Mutations in a minibinder against a Hyphomicrobiales PAS domain protein

The target was a PAS domain protein from Hyphomicrobiales, possibly a single domain of it.

Target sequence: MAFLRGPGMDLKTEGARTLLAYWESQKGNSRLPSTTDLDLVDLAPILSNMVIYEHGESDFTTRFFGTEMVRRLGVDLTGTKTSAFTDQPFGKLIIDHLTQVIDGPTMRALEYHSQTNEGPVLEIEHIMLPWANEKGEAQCVLSHIIRTSGEDATLTLKLEESFISLVNLQTVSL

Starting minibinder: MSLMEEFRRKLKELAEEFLEELLPNADEEEAEEYREEIRERGKKIFREYAEEIEDKEEVREIFSNFLDALRLALIKRFPR

Folding the sequences together gives this model.
């Protein structure tokens, strides 16, 4: 039996903690959990704030973009490639961290501020966890993204107009 | 049981009906029809409970989670 260690992450939101706990429960003694065994009933309580990415040849495809993410951004990114947004602050941030989640593999938890020219500063917690394909290789990233503070103002973030400031980064090498 | 707990239970039962009874034997077109039926039944439950529960944000989030469980199930079952 391998020694059990906590992930070394200090997470602020229940949704992020739920996803991490699910990741740990599905991994068991393996290096990574597998997407072939995802239990939608267990994930249902947090799905609307989740995004699932699949690593392809040199890019990521958004396989699932949760409904609360759609509401907050005003656009459903399901089916899109992250390379379409690499010239924008959000896209640059995301593809860089997703790449490191896959290449490590690593777990990553970000806290950042996001602001458009027209809106308030949003404080965001964003956890990203690697999942394996059937061959045990990291191929997917399951993430949870939510505001950590402030009012529930419904604002449409325009990706091309966002300014991103990283406030905190926690990583765990796997 | 609180109204919030009852709301969660009713949506969970609907999601389970879709996932365990309707989806396994459906082709893609049938699955979309079943999802639409289940979604409409969920909307009725949402409207019934949303007016009486004070925490409107939590009610909305629970309903969004329900809709997303249906969507992700189809994405997993019928990948492109």
């Amino acid at each position: 039996m391998a020694f059990l260690r906590g992930p070394g992450m200090d997470l602020k939101t229940e949704g992020a903690r739920t996803l991490l706990a699910y990741w740990e429960s599905q991994k068991g003694n393996s290096r990574l959990p597998s997407t072939t065994d995802l239990d939608l009933v267990d994930l249902a309580p947090i799905l609307s704030n989740m995004v699932i990415y699949e690593h392809g040849e040199s890019d990521f495809t958004t396989r699932f973009f949760g409904t609360e993410m759609v509401r907050r951004l005003g656009v459903d990114l399901t089916g899109t490639k992250t390379s379409a947004f690499t010239d924008q602050p959000f896209g640059k941030l995301i593809i860089d961290h997703l790449t490191q989640v896959i290449d490590g593999p690593t777990m990553r938890a970000l806290e950042y501020h996001s602001q458009t020219n027209e809106g308030p500063v949003l404080e965001i917690e964003h956890i990203m966890l690697p999942w394996a394909n059937e061959k045990g290789e990291a191929q997917c990233v399951l993430s949870h993204i939510i505001r950590t503070s402030g009012e529930d103002a419904t604002l449409t973030l325009k990706l091309e107009e966002s300014f991103i400031s990283l406030v905190n980064l926690q990583t765990v090498s796997l | 049981m609180s109204l919030m707990e009852e709301f969660r239970r009713k949506l969970k039962e609907l999601a389970e009906e879709f996932l365990e009874e309707l989806l396994p034997n459906a082709d893609e077109e049938e699955a979309e029809e079943y999802r639409e039926e289940i979604r409409e039944r969920g909307k009725k439950i949402f409207r019934e409970y949303a007016e009486e529960i004070e925490d409107k944000e939590e009610v909305r989030e629970i309903f969004s989670n329900f809709l997303d469980a249906l969507r992700l199930a189809l994405i997993k079952r019928f990948p492109r």

Every structure and binding effect described here was predicted by computation, and none was measured.

Trial 1 put E61R, S64A and L72Q into the binder's third helix, and the variant came out far behind the starting design in the prediction. Binder Leu72 had lain against a hydrophobic patch made of target Leu40, Leu47, Ile52 and Phe64. Binder Glu61 had hydrogen-bonded to target Asn49, and Ser64 had touched target Thr67. The variant could not be placed reliably. A polar glutamine facing that patch was a plausible cause, though not an isolated one.

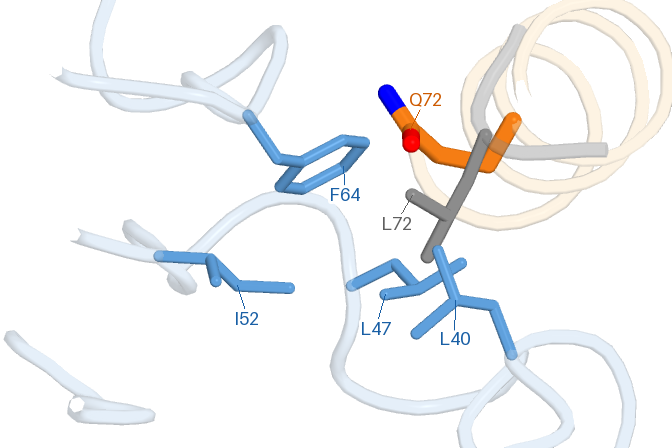
L72Q with target Leu40, Leu47, Ile52 and Phe64; in the close-ups the old side chain is gray, the new one orange and the target's residues blue. The close-ups each come from a single predicted structure, whose polar contacts are dashed; some don't hold up in repeat predictions, and the text doesn't count them.

Trial 2 combined R60V, A69Y and L72F and scored far below the starting design, with no dependable binding position. Valine removed a like-charge pairing of binder Arg60 with target Arg71, along with their packing. Binder Ala69 had only grazed target Leu40, Ala44 and Leu47, so aromatic rings there and at neighboring position 72 may have crowded the patch.

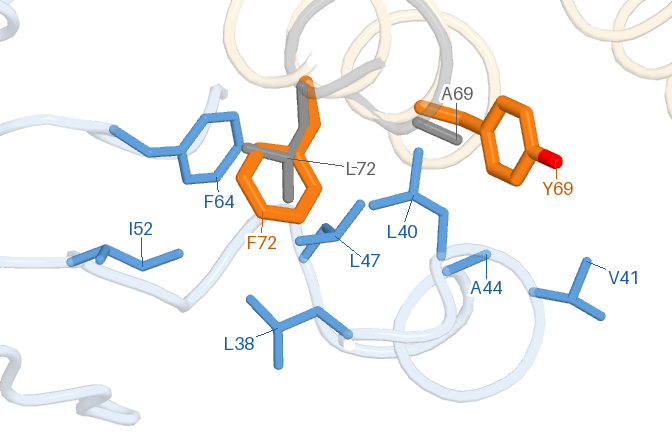
L72F and A69Y near target Leu40, Ala44, Leu47, Ile52 and Phe64.

Trial 3, with R9E and E16K in the first helix and A73G in the third, gave a far better predicted binder. Where binder Glu16 had made no lasting contact, Lys16 rested on target Val41. Binder Lys12 also reached Val41, and Lys76 gained target Leu38. Position 9 stayed clear of the target, and position 73 still only brushed target Leu40. Lysine's long hydrocarbon stem may have helped bring the first helix into the interface, but the credit was shared. All three mutations were carried forward in the new incumbent.

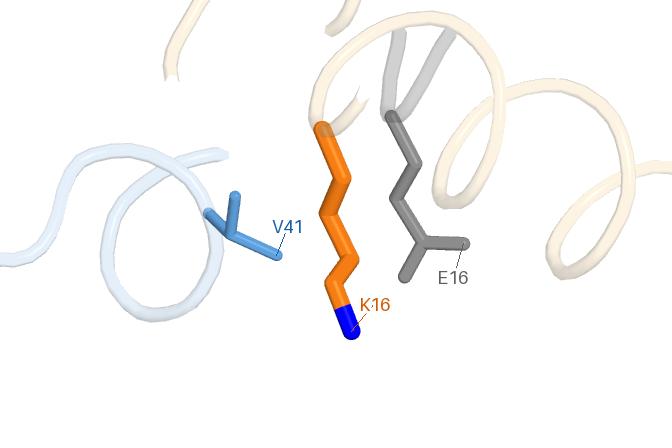
E16K beside target Val41.

In trial 4, R71H, G73F and I75W made the modelled interface deteriorate sharply, leaving the binder's placement uncertain. Binder Arg71 had lain along target Phe64, hydrogen-bonded to the backbone of target Phe65 and formed a salt bridge with target Asp76. Histidine, shorter and mostly neutral, was unlikely to do all this. The other mutations added large rings where binder Gly73 and Ile75 had only skimmed the surface.

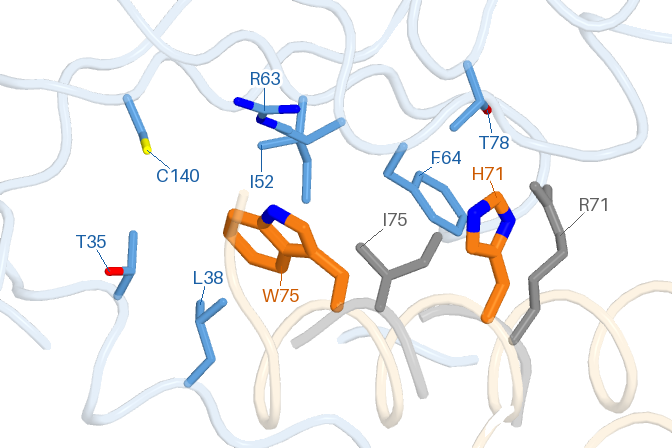
R71H and I75W near target Arg63, Phe64 and Thr78.

Trial 5 paired R71Q with K76V and fell far behind the incumbent in the prediction. Neither new residue held a contact. Binder Arg71's interactions were gone, as were Lys76's hydrogen bond to the backbone of target Thr35 and its packing against target Leu38 and Leu40. Glutamine could not form a salt bridge, and valine may have lacked the reach.

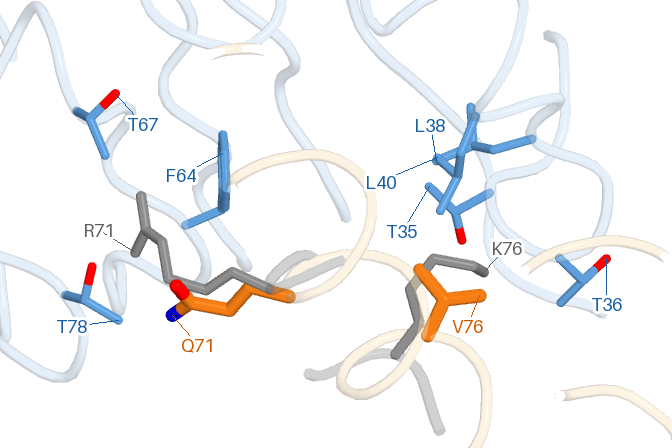
R71Q and K76V with target Thr35, Leu38, Leu40 and Phe64.

Trial 6 introduced R71W and L72Y, producing a much poorer predicted binder with no trustworthy pose. Tryptophan offered no charge for target Asp76, while tyrosine brought a ring and a hydroxyl to the patch that leucine had covered. Either could have been enough.

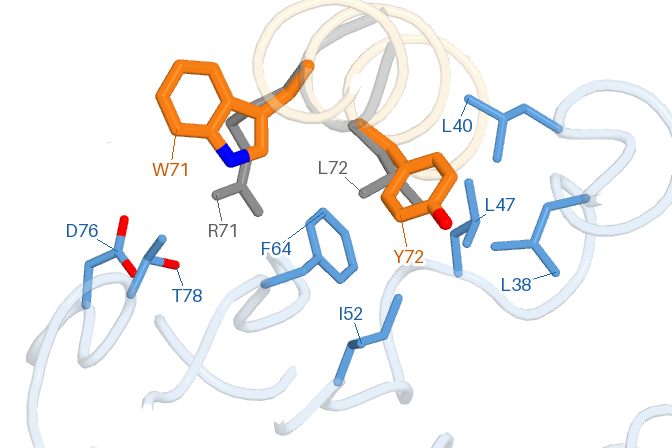
R71W and L72Y, laid onto the earlier design's pose, near target Leu40, Phe64 and Asp76.

The mutations of trial 7, K12Y and D68F, were together predicted to be very harmful. Binder Asp68 had hydrogen-bonded to both the backbone and side chain of target Thr67, while nestling against target Leu47 and Phe64. Phenylalanine's side chain could make no such bonds, which may explain why no clear complex emerged. The replacement of binder Lys12, which had touched target Val41, could not be judged separately.

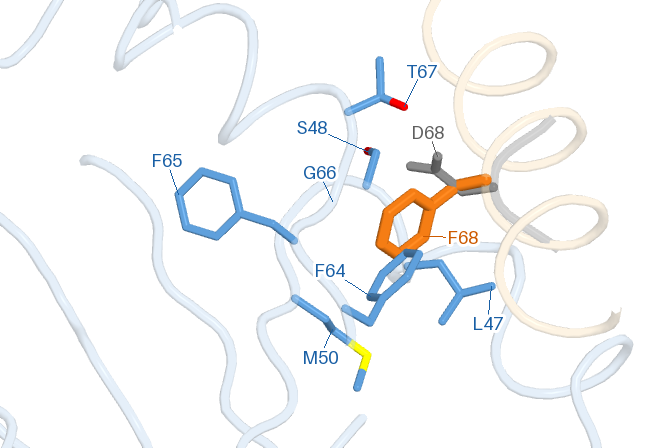
D68F, laid onto the earlier design's pose, among target Leu47, Phe64, Gly66 and Thr67.

Trial 8 made K12A, A69L and R71A and scored far below the incumbent, without a credible docked position. The alanines cut away side chains that had reached target Val41 and Asp76, respectively. Leucine meanwhile added bulk at binder position 69, close to target Leu40, Ala44 and Leu47, where there may have been little room.

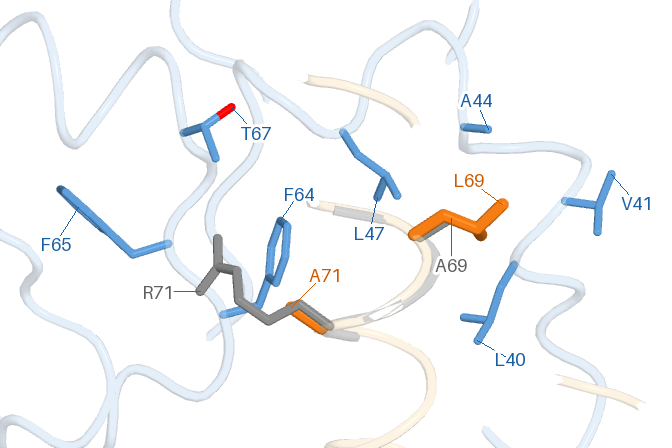
R71A and A69L near target Leu40, Ala44, Leu47, Phe64 and Phe65.

With E57D, D68F and A69D in trial 9, the modelled interface deteriorated severely and the pose became unreliable. Binder position 57 kept the negative charge that had sat near target Asp152. The likelier problems were the removal of Asp68's hydrogen-bonding group and a new charge at position 69, beside the target's leucines.

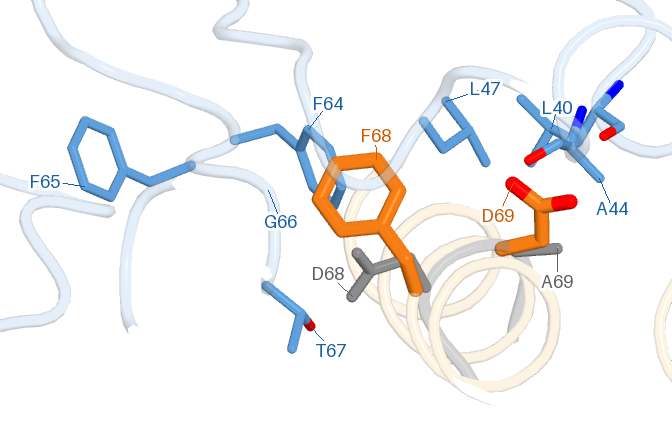
D68F and A69D, laid onto the earlier design's pose, near target Leu40, Leu47 and Thr67.

Trial 10 tested L19I and L72I, and came out far behind in the prediction despite their conservative chemistry. Binder Ile72 kept target Leu40, Leu47 and Phe64 but missed Ile52, and Ile19 lost leucine's contact with target Leu40. Binder Lys12 and Lys16 left target Val41, and Asn65 stopped packing against target Ala44. New salt bridges, from binder Glu57 to target Arg147 and binder Arg60 to target Asp152, did not compensate. Branching nearer the backbone apparently spoiled the fit at one or both sites.

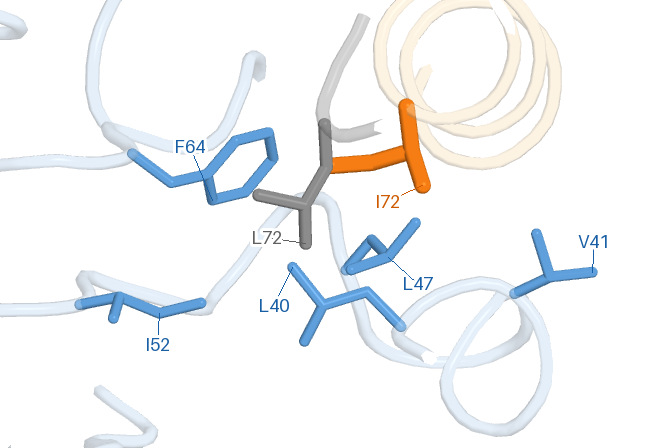
L72I with target Leu40, Leu47, Ile52 and Phe64.

Trial 11 brought E20Y and S64D, and the modelled interface improved. In the first helix, binder Glu20 had held no contact, whereas Tyr20 hydrogen-bonded to target Asp39 and lay against target Val41. Tyrosine's hydroxyl and ring suited this pairing of an acid with a hydrophobic neighbor. Binder Asp64 touched target Thr67 as serine had, so tyrosine seemed the likelier contributor, though it was not tested alone. Both were kept in the incumbent.

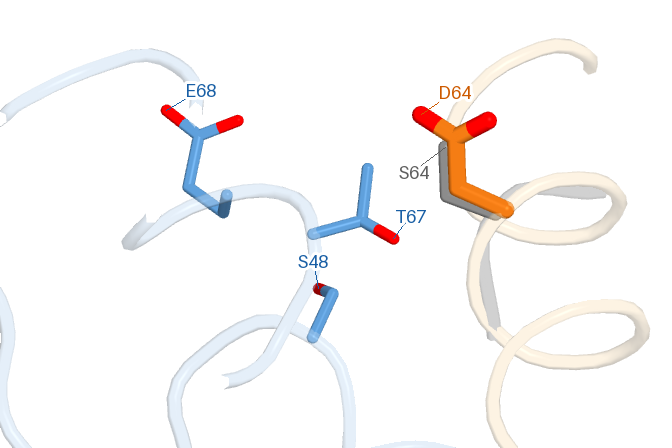
S64D near target Ser48, Thr67 and Glu68.

Trial 12, N65R with L72A, yielded a far poorer predicted binder that found no convincing position. Binder Asn65 had fitted against target Ala44 and Pro45, hydrogen-bonding to the loop backbone at Pro45 and Ser48 and to the Ser48 side chain. Arginine was probably too long to replace that compact amide, and alanine too small to cover the hydrophobic patch.

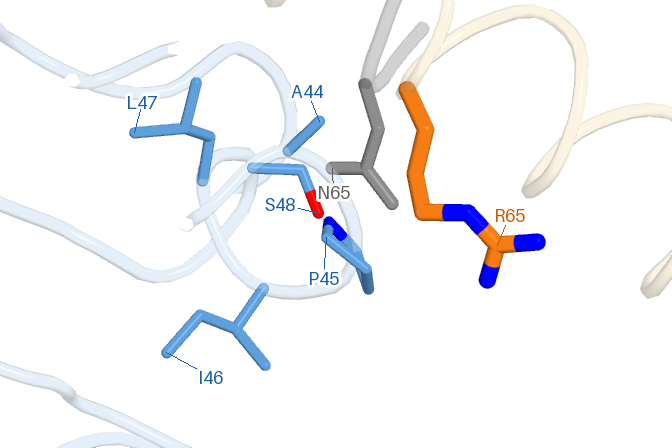
N65R beside target Ala44, Pro45, Leu47 and Ser48.

Trial 13 combined E61R, I62T and K76L and came out ahead in the prediction. Binder Leu76 kept lysine's contact with target Leu40, a natural hydrophobic partner, but gave up target Leu38 and the Thr35 hydrogen bond. Positions 61 and 62 had no persistent contacts before or after. Binder Tyr20 now also packed against target Asp39, while Asp68 lost target Leu47 and Asp64 neared the like charge of target Glu68. These mixed changes did not clearly explain the gain. All three mutations joined the incumbent, showing that E61R, also part of trial 1, was tolerable in this setting.

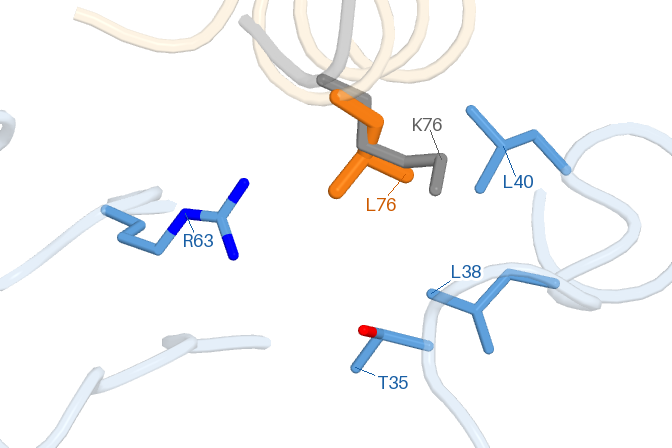
K76L with target Thr35, Leu38 and Leu40.

Trial 14 applied D68N, L72Y and I75S and scored far below the incumbent, with no well-defined complex. Asparagine kept aspartate's size but lost its charge, possibly weakening the hydrogen bonds to target Thr67. Serine shortened a side chain that had lightly met target Arg63, Phe64 and Thr78. Because L72Y had also appeared in an unfavorable variant, the cost of D68N remained unclear.

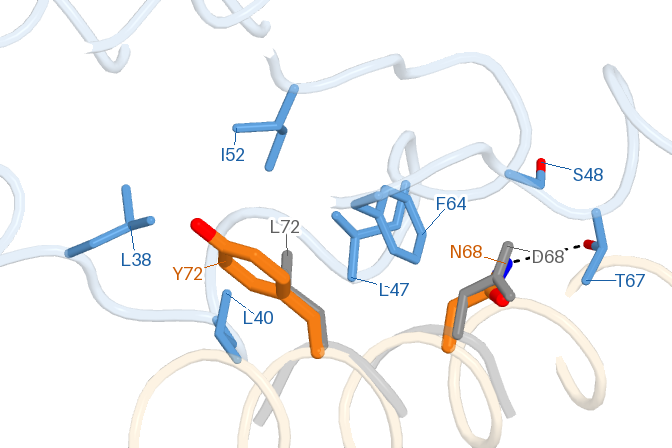
D68N and L72Y near target Leu40, Leu47, Ile52, Phe64 and Thr67.

In trial 15, K16W and N65V were jointly predicted to be strongly harmful. Binder Val65 still met target Ala44, but lost the packing on Pro45 and all of asparagine's hydrogen bonds to the loop. Trp16 only grazed target Val41, and Tyr20 no longer packed against target Asp39. Binder Asp68 regained target Leu47, evidently too little to offset these losses.

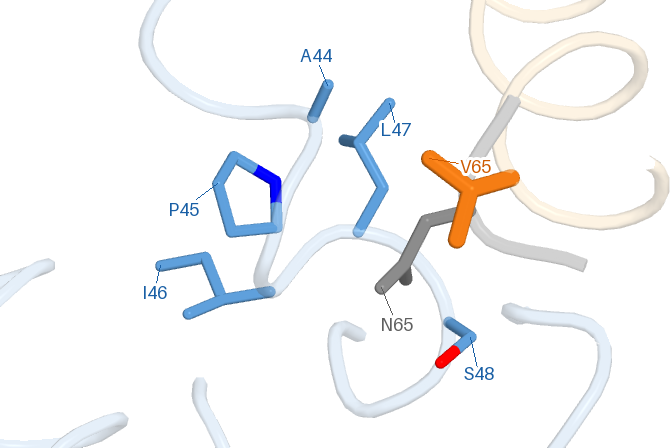
N65V beside target Ala44, Pro45, Leu47 and Ser48.

Trial 16 used L72R and L76I and finished far behind in the prediction, its binding position unresolved. Both binder leucines had contacted target Leu40. Directing arginine's charge into the hydrophobic patch was probably a greater disturbance than the change of shape at position 76.

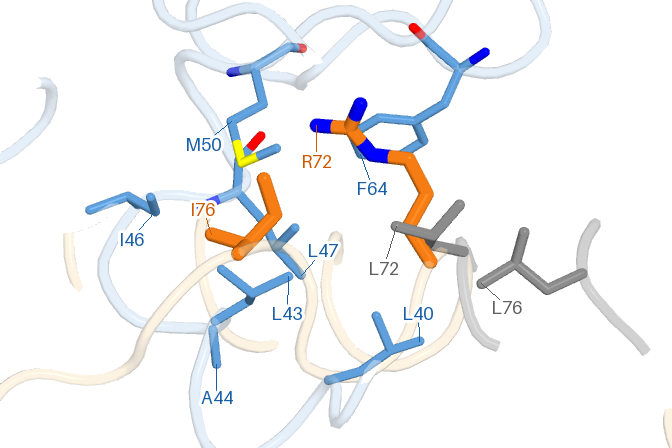
L72R and L76I, laid onto the earlier design's pose, near target Leu40, Leu47 and Phe64.

Trial 17 made Y20H, L72R and L76A, and the modelled interface deteriorated greatly, leaving no reliable pose. Besides the charge at position 72, alanine shortened the side chain facing target Leu40, and histidine may not have spanned target Asp39 and Val41 as tyrosine had.

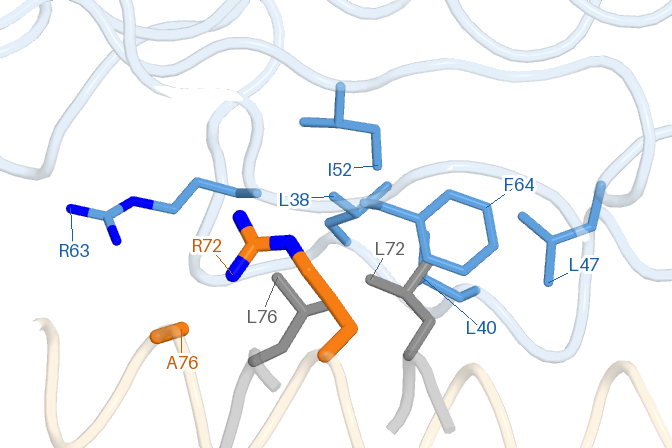
L72R and L76A near target Leu38, Leu40, Leu47, Ile52 and Phe64.

The best design was the incumbent from trial 13. It carried R9E, E16K, E20Y, E61R, I62T, S64D, A73G and K76L, had a confidently modelled interface, and was a far better predicted binder than the starting design.

Final sequence: MSLMEEFREKLKELAKEFLYELLPNADEEEAEEYREEIRERGKKIFREYAEEIEDKEEVRRTFDNFLDALRLGLILRFPR

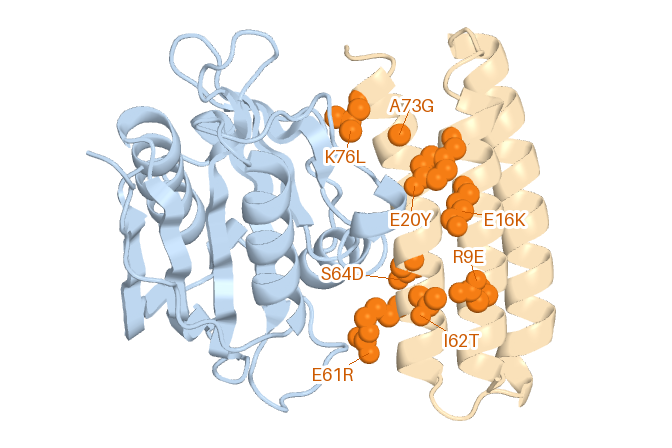
The whole final complex, with the target pale blue, the binder pale orange and side chains that differ from the start as orange spheres.

For this target, the predictions favored keeping four residues of the binder's third helix: Asn65 to hydrogen-bond with the target loop from Pro45 to Ser48, Asp68 to engage target Thr67, Arg71 to reach target Phe65 and Asp76, and Leu72 to cover target Leu40, Leu47, Ile52 and Phe64. Every variant altering one of these scored far lower, although each carried other mutations too.

Around that core, the predictions favored binder Leu19 and Leu76 against target Leu40, Lys12 and Lys16 against target Val41, and Tyr20 between target Asp39 and Val41. They argued against polar, charged, aromatic, small or beta-branched replacements for Leu72, against giving up the polar side chains at 65, 68 and 71, and, more tentatively, against bulk at 69 and 73 or charge at 69.